Editing a minibinder against a CheW-like domain

The target is a CheW-like domain-containing protein from a Gammaproteobacteria bacterium, and the sequence shown may be just one domain of it. The site is a patch of beta strands and adjoining loops, which a 90-residue minibinder meets mainly with its own strands.

Target sequence: MLLLLFRVGDERYGLEASQVVEVAPLVCLKMIPQTPDYIAGLFDYRGCPVPVIDLCRLSSEQSCKVCMTSRIIIVNYGAENGQRKILGLLAEQVTETVKQDPAALISSDISITAAPWLGDFVKDSEGMLQLIDVDGLLPKMLRTSLFSAAS

Starting binder: GDVDFKLFDNYDEAIEFIENSGLYDDFKDFLDEEKDDDDVSYMLDIFRSDDSYLFILSAVKGNRHLGSSEVYVSKDDDDYKDIVRKIQEQ

Structure prediction before any mutation:
Amino acid sequence: MLLLLFRVGDERYGLEASQVVEVAPLVCLKMIPQTPDYIAGLFDYRGCPVPVIDLCRLSSEQSCKVCMTSRIIIVNYGAENGQRKILGLLAEQVTETVKQDPAALISSDISITAAPWLGDFVKDSEGMLQLIDVDGLLPKMLRTSLFSAAS
Amino acid sequence: GDVDFKLFDNYDEAIEFIENSGLYDDFKDFLDEEKDDDDVSYMLDIFRSDDSYLFILSAVKGNRHLGSSEVYVSKDDDDYKDIVRKIQEQ
């Protein structure tokens, strides 16, 4: 499987390329009042507003650094009702891809964790690579607010 | 050294770099979509792997992302070595 690699703080993360719609430059986002701090704002994607999660802020108290290799990774996101939406992920050092053997995946037993977006691990020559489960990124109440179920 | 991305203020800068890299046929249709708009800028992202490169060309106007196009080049492609060399030389 092909993985898009990036960083959240000092830690290495990956996404399956099949979940990625586009990788976009970081531009100024429109703030959404009264959302959690890890909601970075709205990204203007071809004239359509797309909510963006700051993965650094989601994982810690620190926002992603604004640097030349920071990107918005646009992903397919499944709502509870099976409707596909798109979601932006702000991450650091979005500069690499890797082909990974599915047999190298290390299952994570995270049934009790407060971080449902954390998927399996991959161990490589640089250490541990944490995969992101995109469907675990948003609490139910926030999904309704951001994606409007009454549309 | 290695380059992870290139920024272009306009169509003329983007098309010049893309042509000199051997990627013109891959990106010409995308570049032509906004070629007459002087306010559109471009970013070429260069994603490396052991045996391949993924190029993503994005178009932006102010804070609006207009779209992107991608090209995957592997070592099995006839033009791989030439494209990689030209990218590294620029």

The site includes the target's Glu22 to Pro25, Phe43 to Gly47 and Val94 to Thr97, along with Met68, Thr69 and Arg71. Every structure here is a prediction, and every effect comes from comparing modelled interfaces, with nothing measured. Each step edits the best design so far, called the template.

What happens with tyrosine in place of Phe5, on the binder's first strand?

Result: The edit makes essentially no difference in silico. Both rings rest against the target's Met68 and Thr69, so the added hydroxyl seems to bring neither a useful partner nor a clash. The template keeps Phe5.

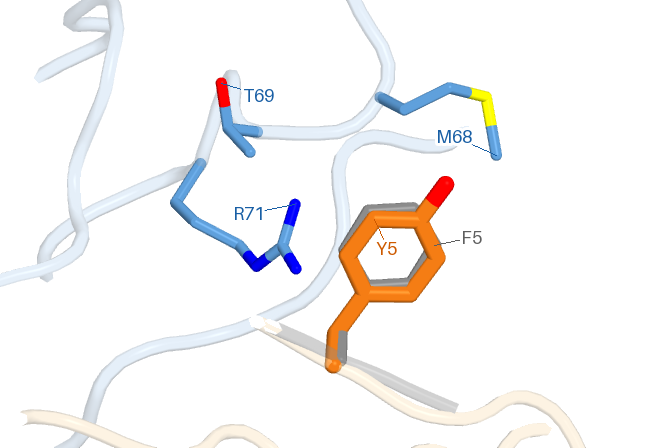
Tyrosine in place of Phe5 near the target's Met68, Thr69 and Arg71, with the old side chain gray, the new one orange and target residues blue. The close-ups each come from a single predicted structure, whose polar contacts are dashed; the description keeps to bonds found in a majority of the models.

What about two edits on the second strand, threonine in place of Ser41 and tyrosine in place of Met43?

Result: The pair is computed to be favorable, and both edits enter the template. Binder position 41 makes no lasting contact with the target either way. Met43 lay against the target's Pro25 and Arg71, while Tyr43 keeps only Pro25; elsewhere, the binder's Asp4 picks up the target's Thr69. Aromatic rings stack well on proline, which could explain the gain, but neither edit is tested alone.

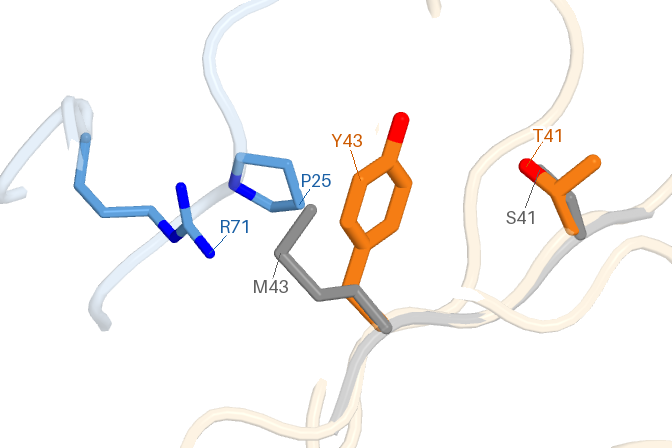
Tyrosine in place of Met43 and threonine in place of Ser41, with the target's Pro25 and Arg71.

How does the third strand take asparagine in place of Leu54?

Result: This variant is predicted to bind worse, so Leu54 stays. The leucine only grazes the target's Thr97, and asparagine loses even that. So faint a contact explains little; perhaps leucine also supports the binder's own sheet, where asparagine is generally less at home.

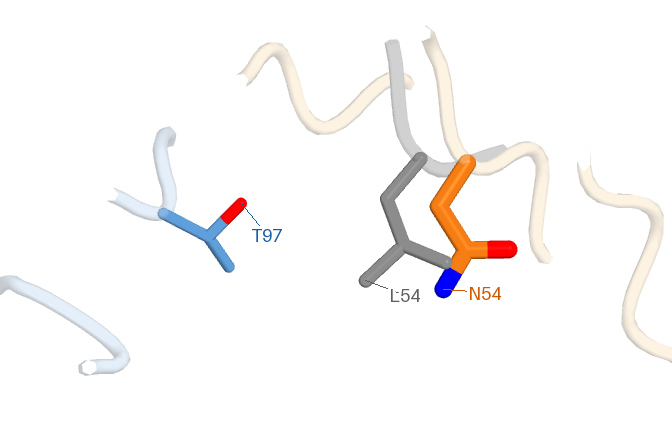
Asparagine in place of Leu54, with the target's Thr97.

On the fourth strand, what follows from lysine in place of His65?

Result: The edit is expected to reduce affinity sharply and is dropped. His65 nestles against the target's Ala24, Phe43 and Tyr45, while its backbone forms hydrogen bonds with that of the target's Asp44 and Arg46. With lysine, the binder can no longer be placed reliably. A flexible, charged chain is presumably a poor match for this largely nonpolar pocket.

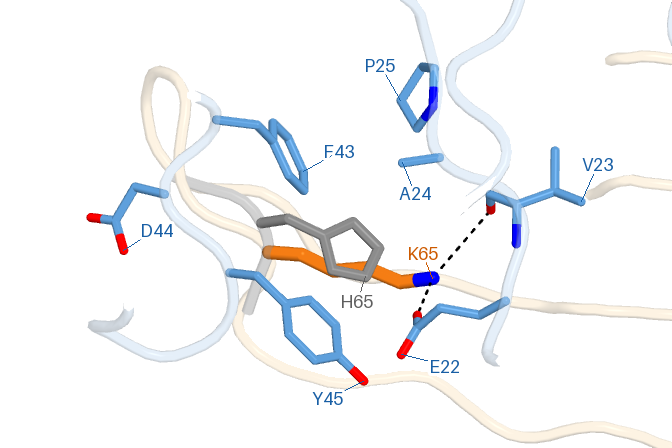
Lysine in place of His65, with the target's Glu22 to Pro25 and Phe43 to Tyr45.

Two positions along, what does glutamine in place of Gly67 do?

Result: It underperforms badly in silico, and the template keeps glycine. Both residues just brush the target's Glu22 and Arg46, so the contacts do not explain the loss. There may be little room for a side chain, or the strand may need glycine's backbone freedom.

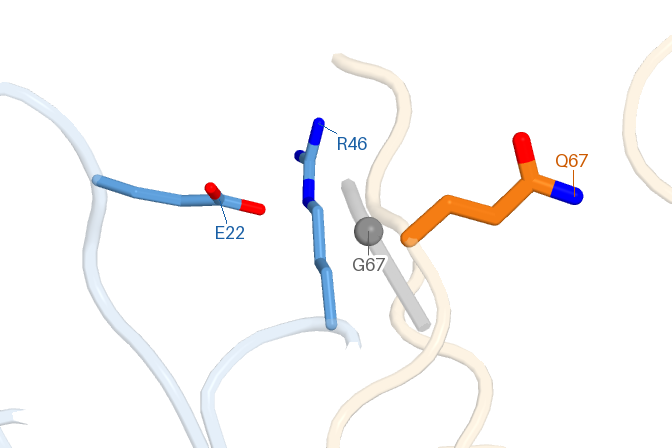
Glutamine in place of Gly67, with the target's Glu22 and Arg46.

And next door, tyrosine in place of Ser68?

Result: The change is computed to be strongly unfavorable and is set aside. The binder's Ser68 forms hydrogen bonds with the target's Glu22, through its backbone as well as its side chain. With tyrosine, the predicted arrangement becomes uncertain. Tyrosine also has a hydroxyl, but holds it much farther out on a bulky ring, probably beyond where this short link needs it.

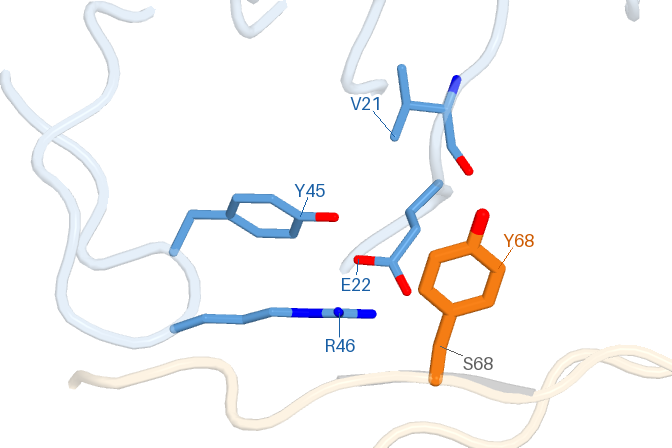
Tyrosine in place of Ser68, laid onto the template's pose, with the target's Val21, Glu22, Tyr45 and Arg46.

In the loop at the binder's amino terminus, how does serine in place of Asp4 fare?

Result: Serine is expected to reduce affinity, so Asp4 remains. Aspartate touches the target's Thr69 and Thr95, whereas serine reaches only Thr95. The shorter side chain apparently cannot span the gap between the threonines.

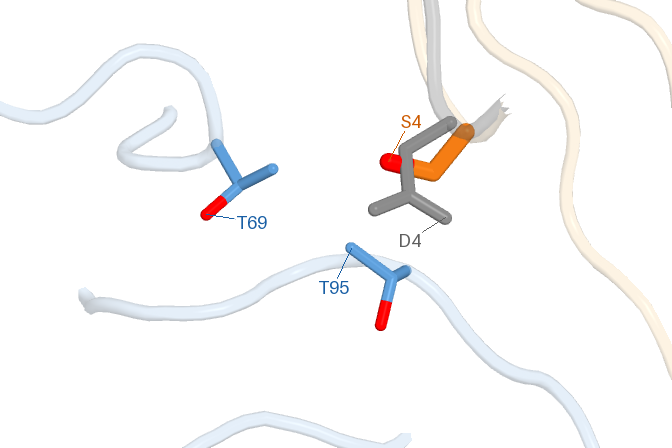
Serine in place of Asp4, with the target's Thr69 and Thr95.

What if the binder has leucine in place of Phe47 together with tryptophan in place of His65?

Result: The combination is predicted to bind much worse, and neither edit is kept. The binder's Phe47, on the second strand, covers a broad target patch of Leu4, Val23 and Val94 to Thr97, while His65 occupies the pocket by the target's Phe43 and Tyr45. The variant has no dependable placement. Leucine may cover too little, tryptophan may be too large, or both; this step cannot separate them.

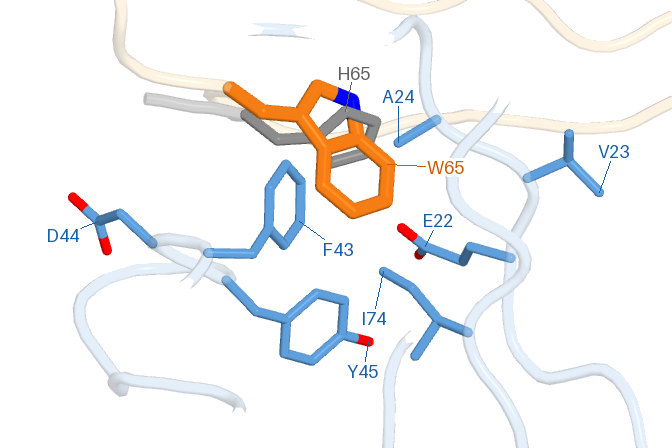
Tryptophan in place of His65, with the target's Glu22 to Ala24, Phe43 to Tyr45 and Ile74.

What comes of arginine in place of Ser68?

Result: Arginine is computed to be highly unfavorable, and Ser68 stays. A positive charge might seem a natural partner for the target's Glu22, yet serine's hydrogen bonds give way to a complex that cannot be modelled with confidence. Taken with tyrosine, this suggests that the position has no room for a large side chain, charged or not.

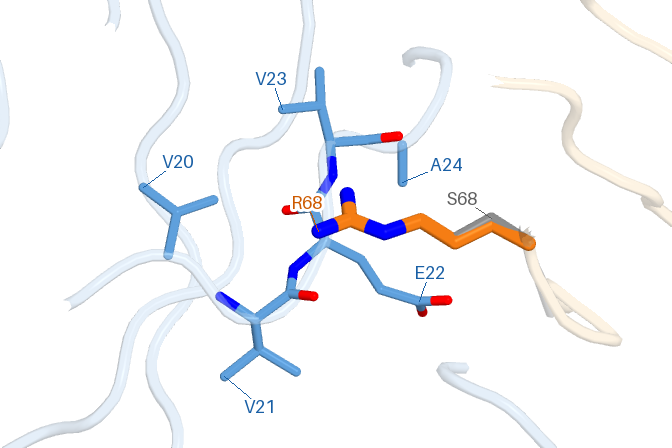
Arginine in place of Ser68, laid onto the template's pose, with the target's Val20 to Ala24.

How does the binder respond to phenylalanine in place of His65?

Result: This design outperforms the template by a wide margin in silico and replaces it. Phe65 retains histidine's contacts with the target's Ala24, Phe43 and Tyr45 and the backbone bonds to Asp44 and Arg46, and it also reaches Glu22 and Pro25. A slightly larger, nonpolar ring likely fills the pocket better, without burying polar atoms as histidine or lysine would.

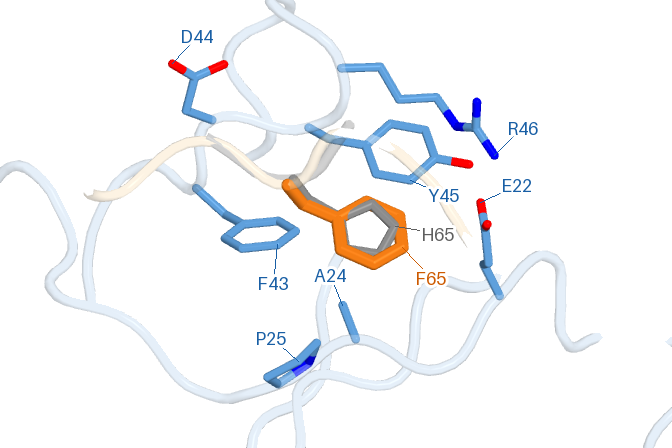
Phenylalanine in place of His65, with the target's Glu22, Ala24, Pro25 and Phe43 to Arg46.

On this template, what is the effect of tyrosine in place of Phe5?

Result: Predicted binding is again about the same, and Phe5 is retained. Tyrosine stays against the target's Met68 but loses phenylalanine's contact with Thr69, which suggests that this contact contributes little.

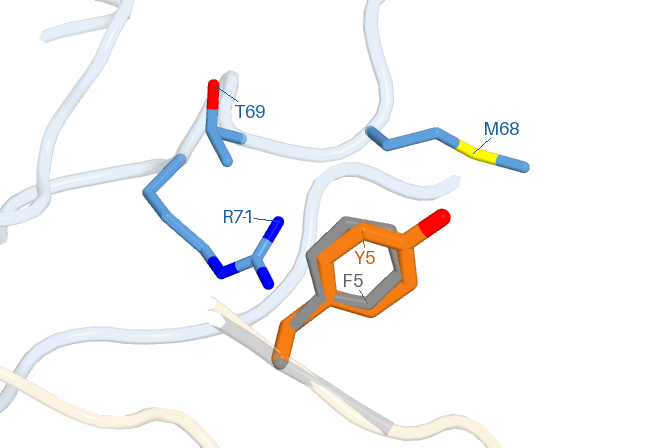
Tyrosine in place of Phe5, with the target's Met68, Thr69 and Arg71.

What about threonine in place of Gly67 with proline in place of Tyr72, both on the fourth strand?

Result: Together they are expected to reduce affinity greatly, and both are discarded. Threonine, like glycine, only skims the target's Glu22 and Arg46, and proline loses Tyr72's faint contact with the target's Lys99. The binder's Asp4 also leaves the target's Thr95, and its Asp51 loses a salt bridge to Lys99. Proline lacks the backbone NH that strand pairing uses, and glycine has already proved hard to replace, so either edit could be responsible.

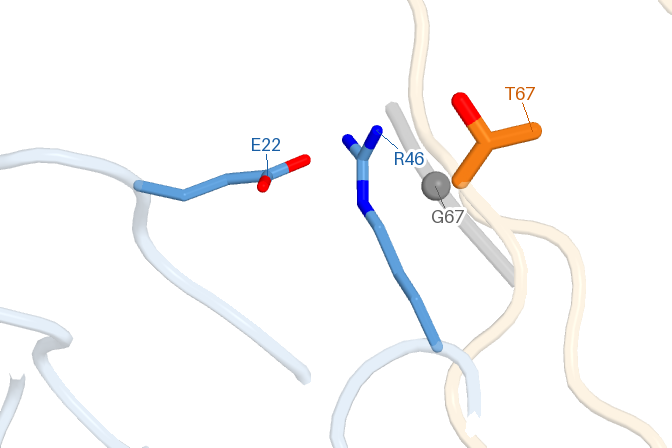
Threonine in place of Gly67, with the target's Glu22 and Arg46.

Back on the third strand, what does asparagine in place of Ile56 bring?

Result: The variant is predicted to bind better and becomes the template. Ile56 touched the target's Val23 in the starting design but by now has no consistent contact, whereas Asn56 forms a hydrogen bond to the Val23 backbone. Elsewhere, the binder's Asn63 meets the target's Val27 and its Tyr72 forms a hydrogen bond to Lys99, while its Phe47 and Ser58 lose the target's Leu4 and Pro25, respectively. The amide plausibly satisfies a backbone group that isoleucine cannot, though the wider rearrangement may contribute.

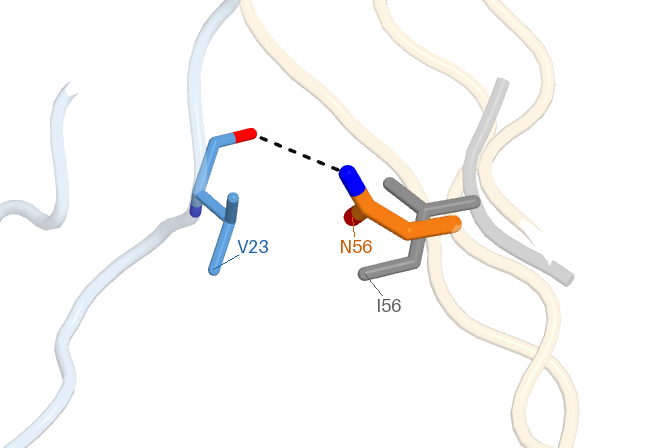
Asparagine in place of Ile56, with the target's Val23.

What happens with tyrosine in place of Phe5 and methionine in place of Phe65?

Result: The pair underperforms in silico and is not adopted. Tyr5 again holds the target's Met68 without Thr69. Met65 preserves the backbone bonds and most pocket contacts but misses the target's Pro25. Since Tyr5 alone was neutral on earlier templates, methionine is the likelier cause: it is nonpolar, but lacks the broad, rigid face of a ring.

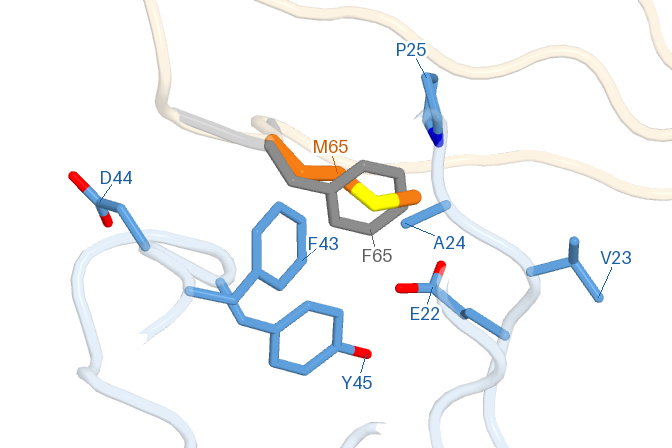
Methionine in place of Phe65, with the target's Glu22 to Pro25 and Phe43 to Tyr45.

Facing the target's Lys99, how does aspartate in place of Tyr72 do?

Result: It is computed to be unfavorable, so Tyr72 stays. Tyrosine's hydrogen bond to the lysine disappears, and aspartate finds no stable partner. Its charge is complementary, but its side chain is probably too short to reach.

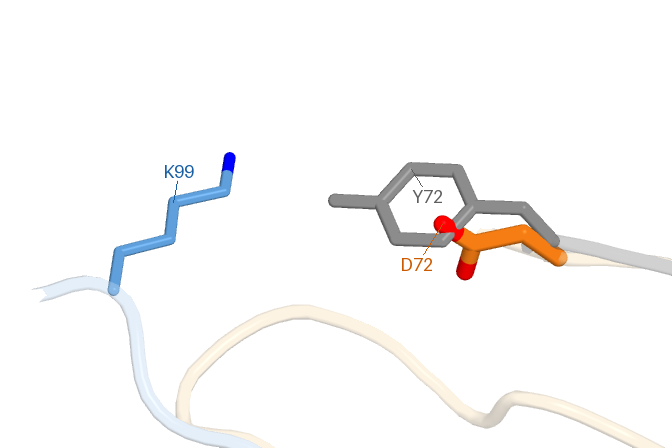
Aspartate in place of Tyr72, with the target's Lys99.

What follows from valine in place of Leu54 plus methionine in place of Gly67?

Result: Much worse binding is predicted, and the template is unchanged. Valine loses the light touch on the target's Thr97, while methionine, like glycine, merely brushes Glu22 and Arg46. The binder's Arg64 and Leu66 gain contacts with the target's Arg46, but its Ser68 loses the backbone bond to Glu22, its Tyr72 the bond to Lys99, and its Asn63 the contact with Val27. This looks like a shift of the fourth strand to accommodate a side chain at 67, although valine may share the cost.

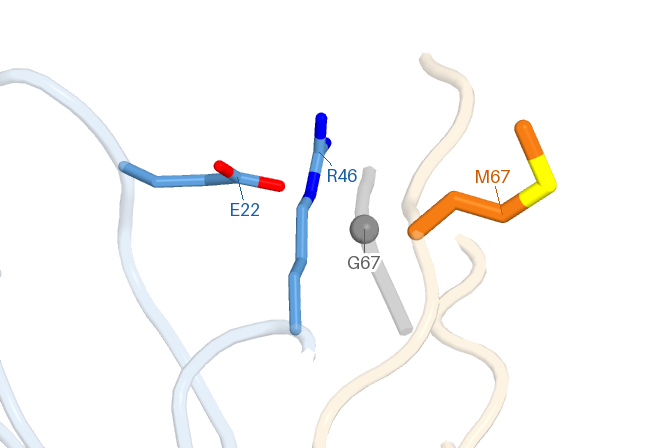
Methionine in place of Gly67, with the target's Glu22 and Arg46.

And leucine in place of Phe5 along with leucine in place of Tyr72?

Result: These edits are expected to reduce affinity and are left out. The binder's Leu5 keeps the target's Met68 and trades Thr69 for Arg71. Leu72 cannot form the hydrogen bond to Lys99, and the binder's Asn63 slips off the target's Val27. Losing the Lys99 bond fits the aspartate result, but a cost at position 5 cannot be excluded.

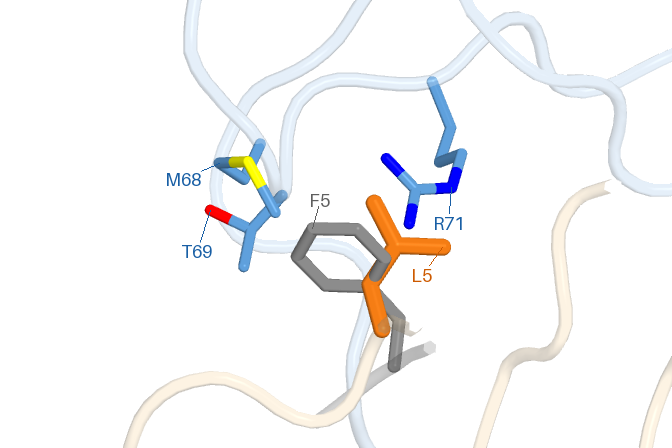
Leucine in place of Phe5, with the target's Met68, Thr69 and Arg71.

The best design overall carries threonine in place of Ser41, tyrosine in place of Met43, asparagine in place of Ile56 and phenylalanine in place of His65. It far outperforms the starting binder in silico, and its interface is modelled with confidence.

Final binder: GDVDFKLFDNYDEAIEFIENSGLYDDFKDFLDEEKDDDDVTYYLDIFRSDDSYLFNLSAVKGNRFLGSSEVYVSKDDDDYKDIVRKIQEQ

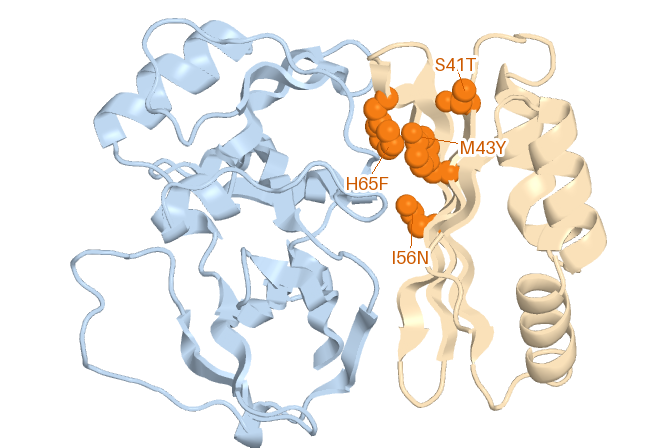
The whole final complex, with the target pale blue, the binder pale orange and the side chains that differ from the start as orange spheres.

So what does this target want? Above all, the predictions favor phenylalanine at binder position 65, in the pocket lined by the target's Ala24, Pro25, Phe43 and Tyr45, with its backbone paired to Asp44 and Arg46. Nearby they favor glycine at 67 and a small serine at 68 bonded to the target's Glu22. They also favor asparagine at 56 for the target's Val23 backbone, tyrosine at 72 to reach Lys99, aspartate at 4 and leucine at 54. Position 5 accepts phenylalanine or tyrosine against the target's Met68, and the binder's Thr41 and Tyr43 are supported only as a pair.

The modelled interface also rests on features never tested alone: the binder's Phe47 against the target's Val23, Val94 and Thr95, backbone pairing of its Arg48 with Thr95 and Thr97, and salt bridges from its Asp45 to the target's Arg71 and from its Arg64 to the target's Asp44. The predictions argue against lysine or, less certainly, methionine at binder position 65, added side chains at 67, bulk at 68, and residues at 72 that cannot reach and bond to the target's Lys99.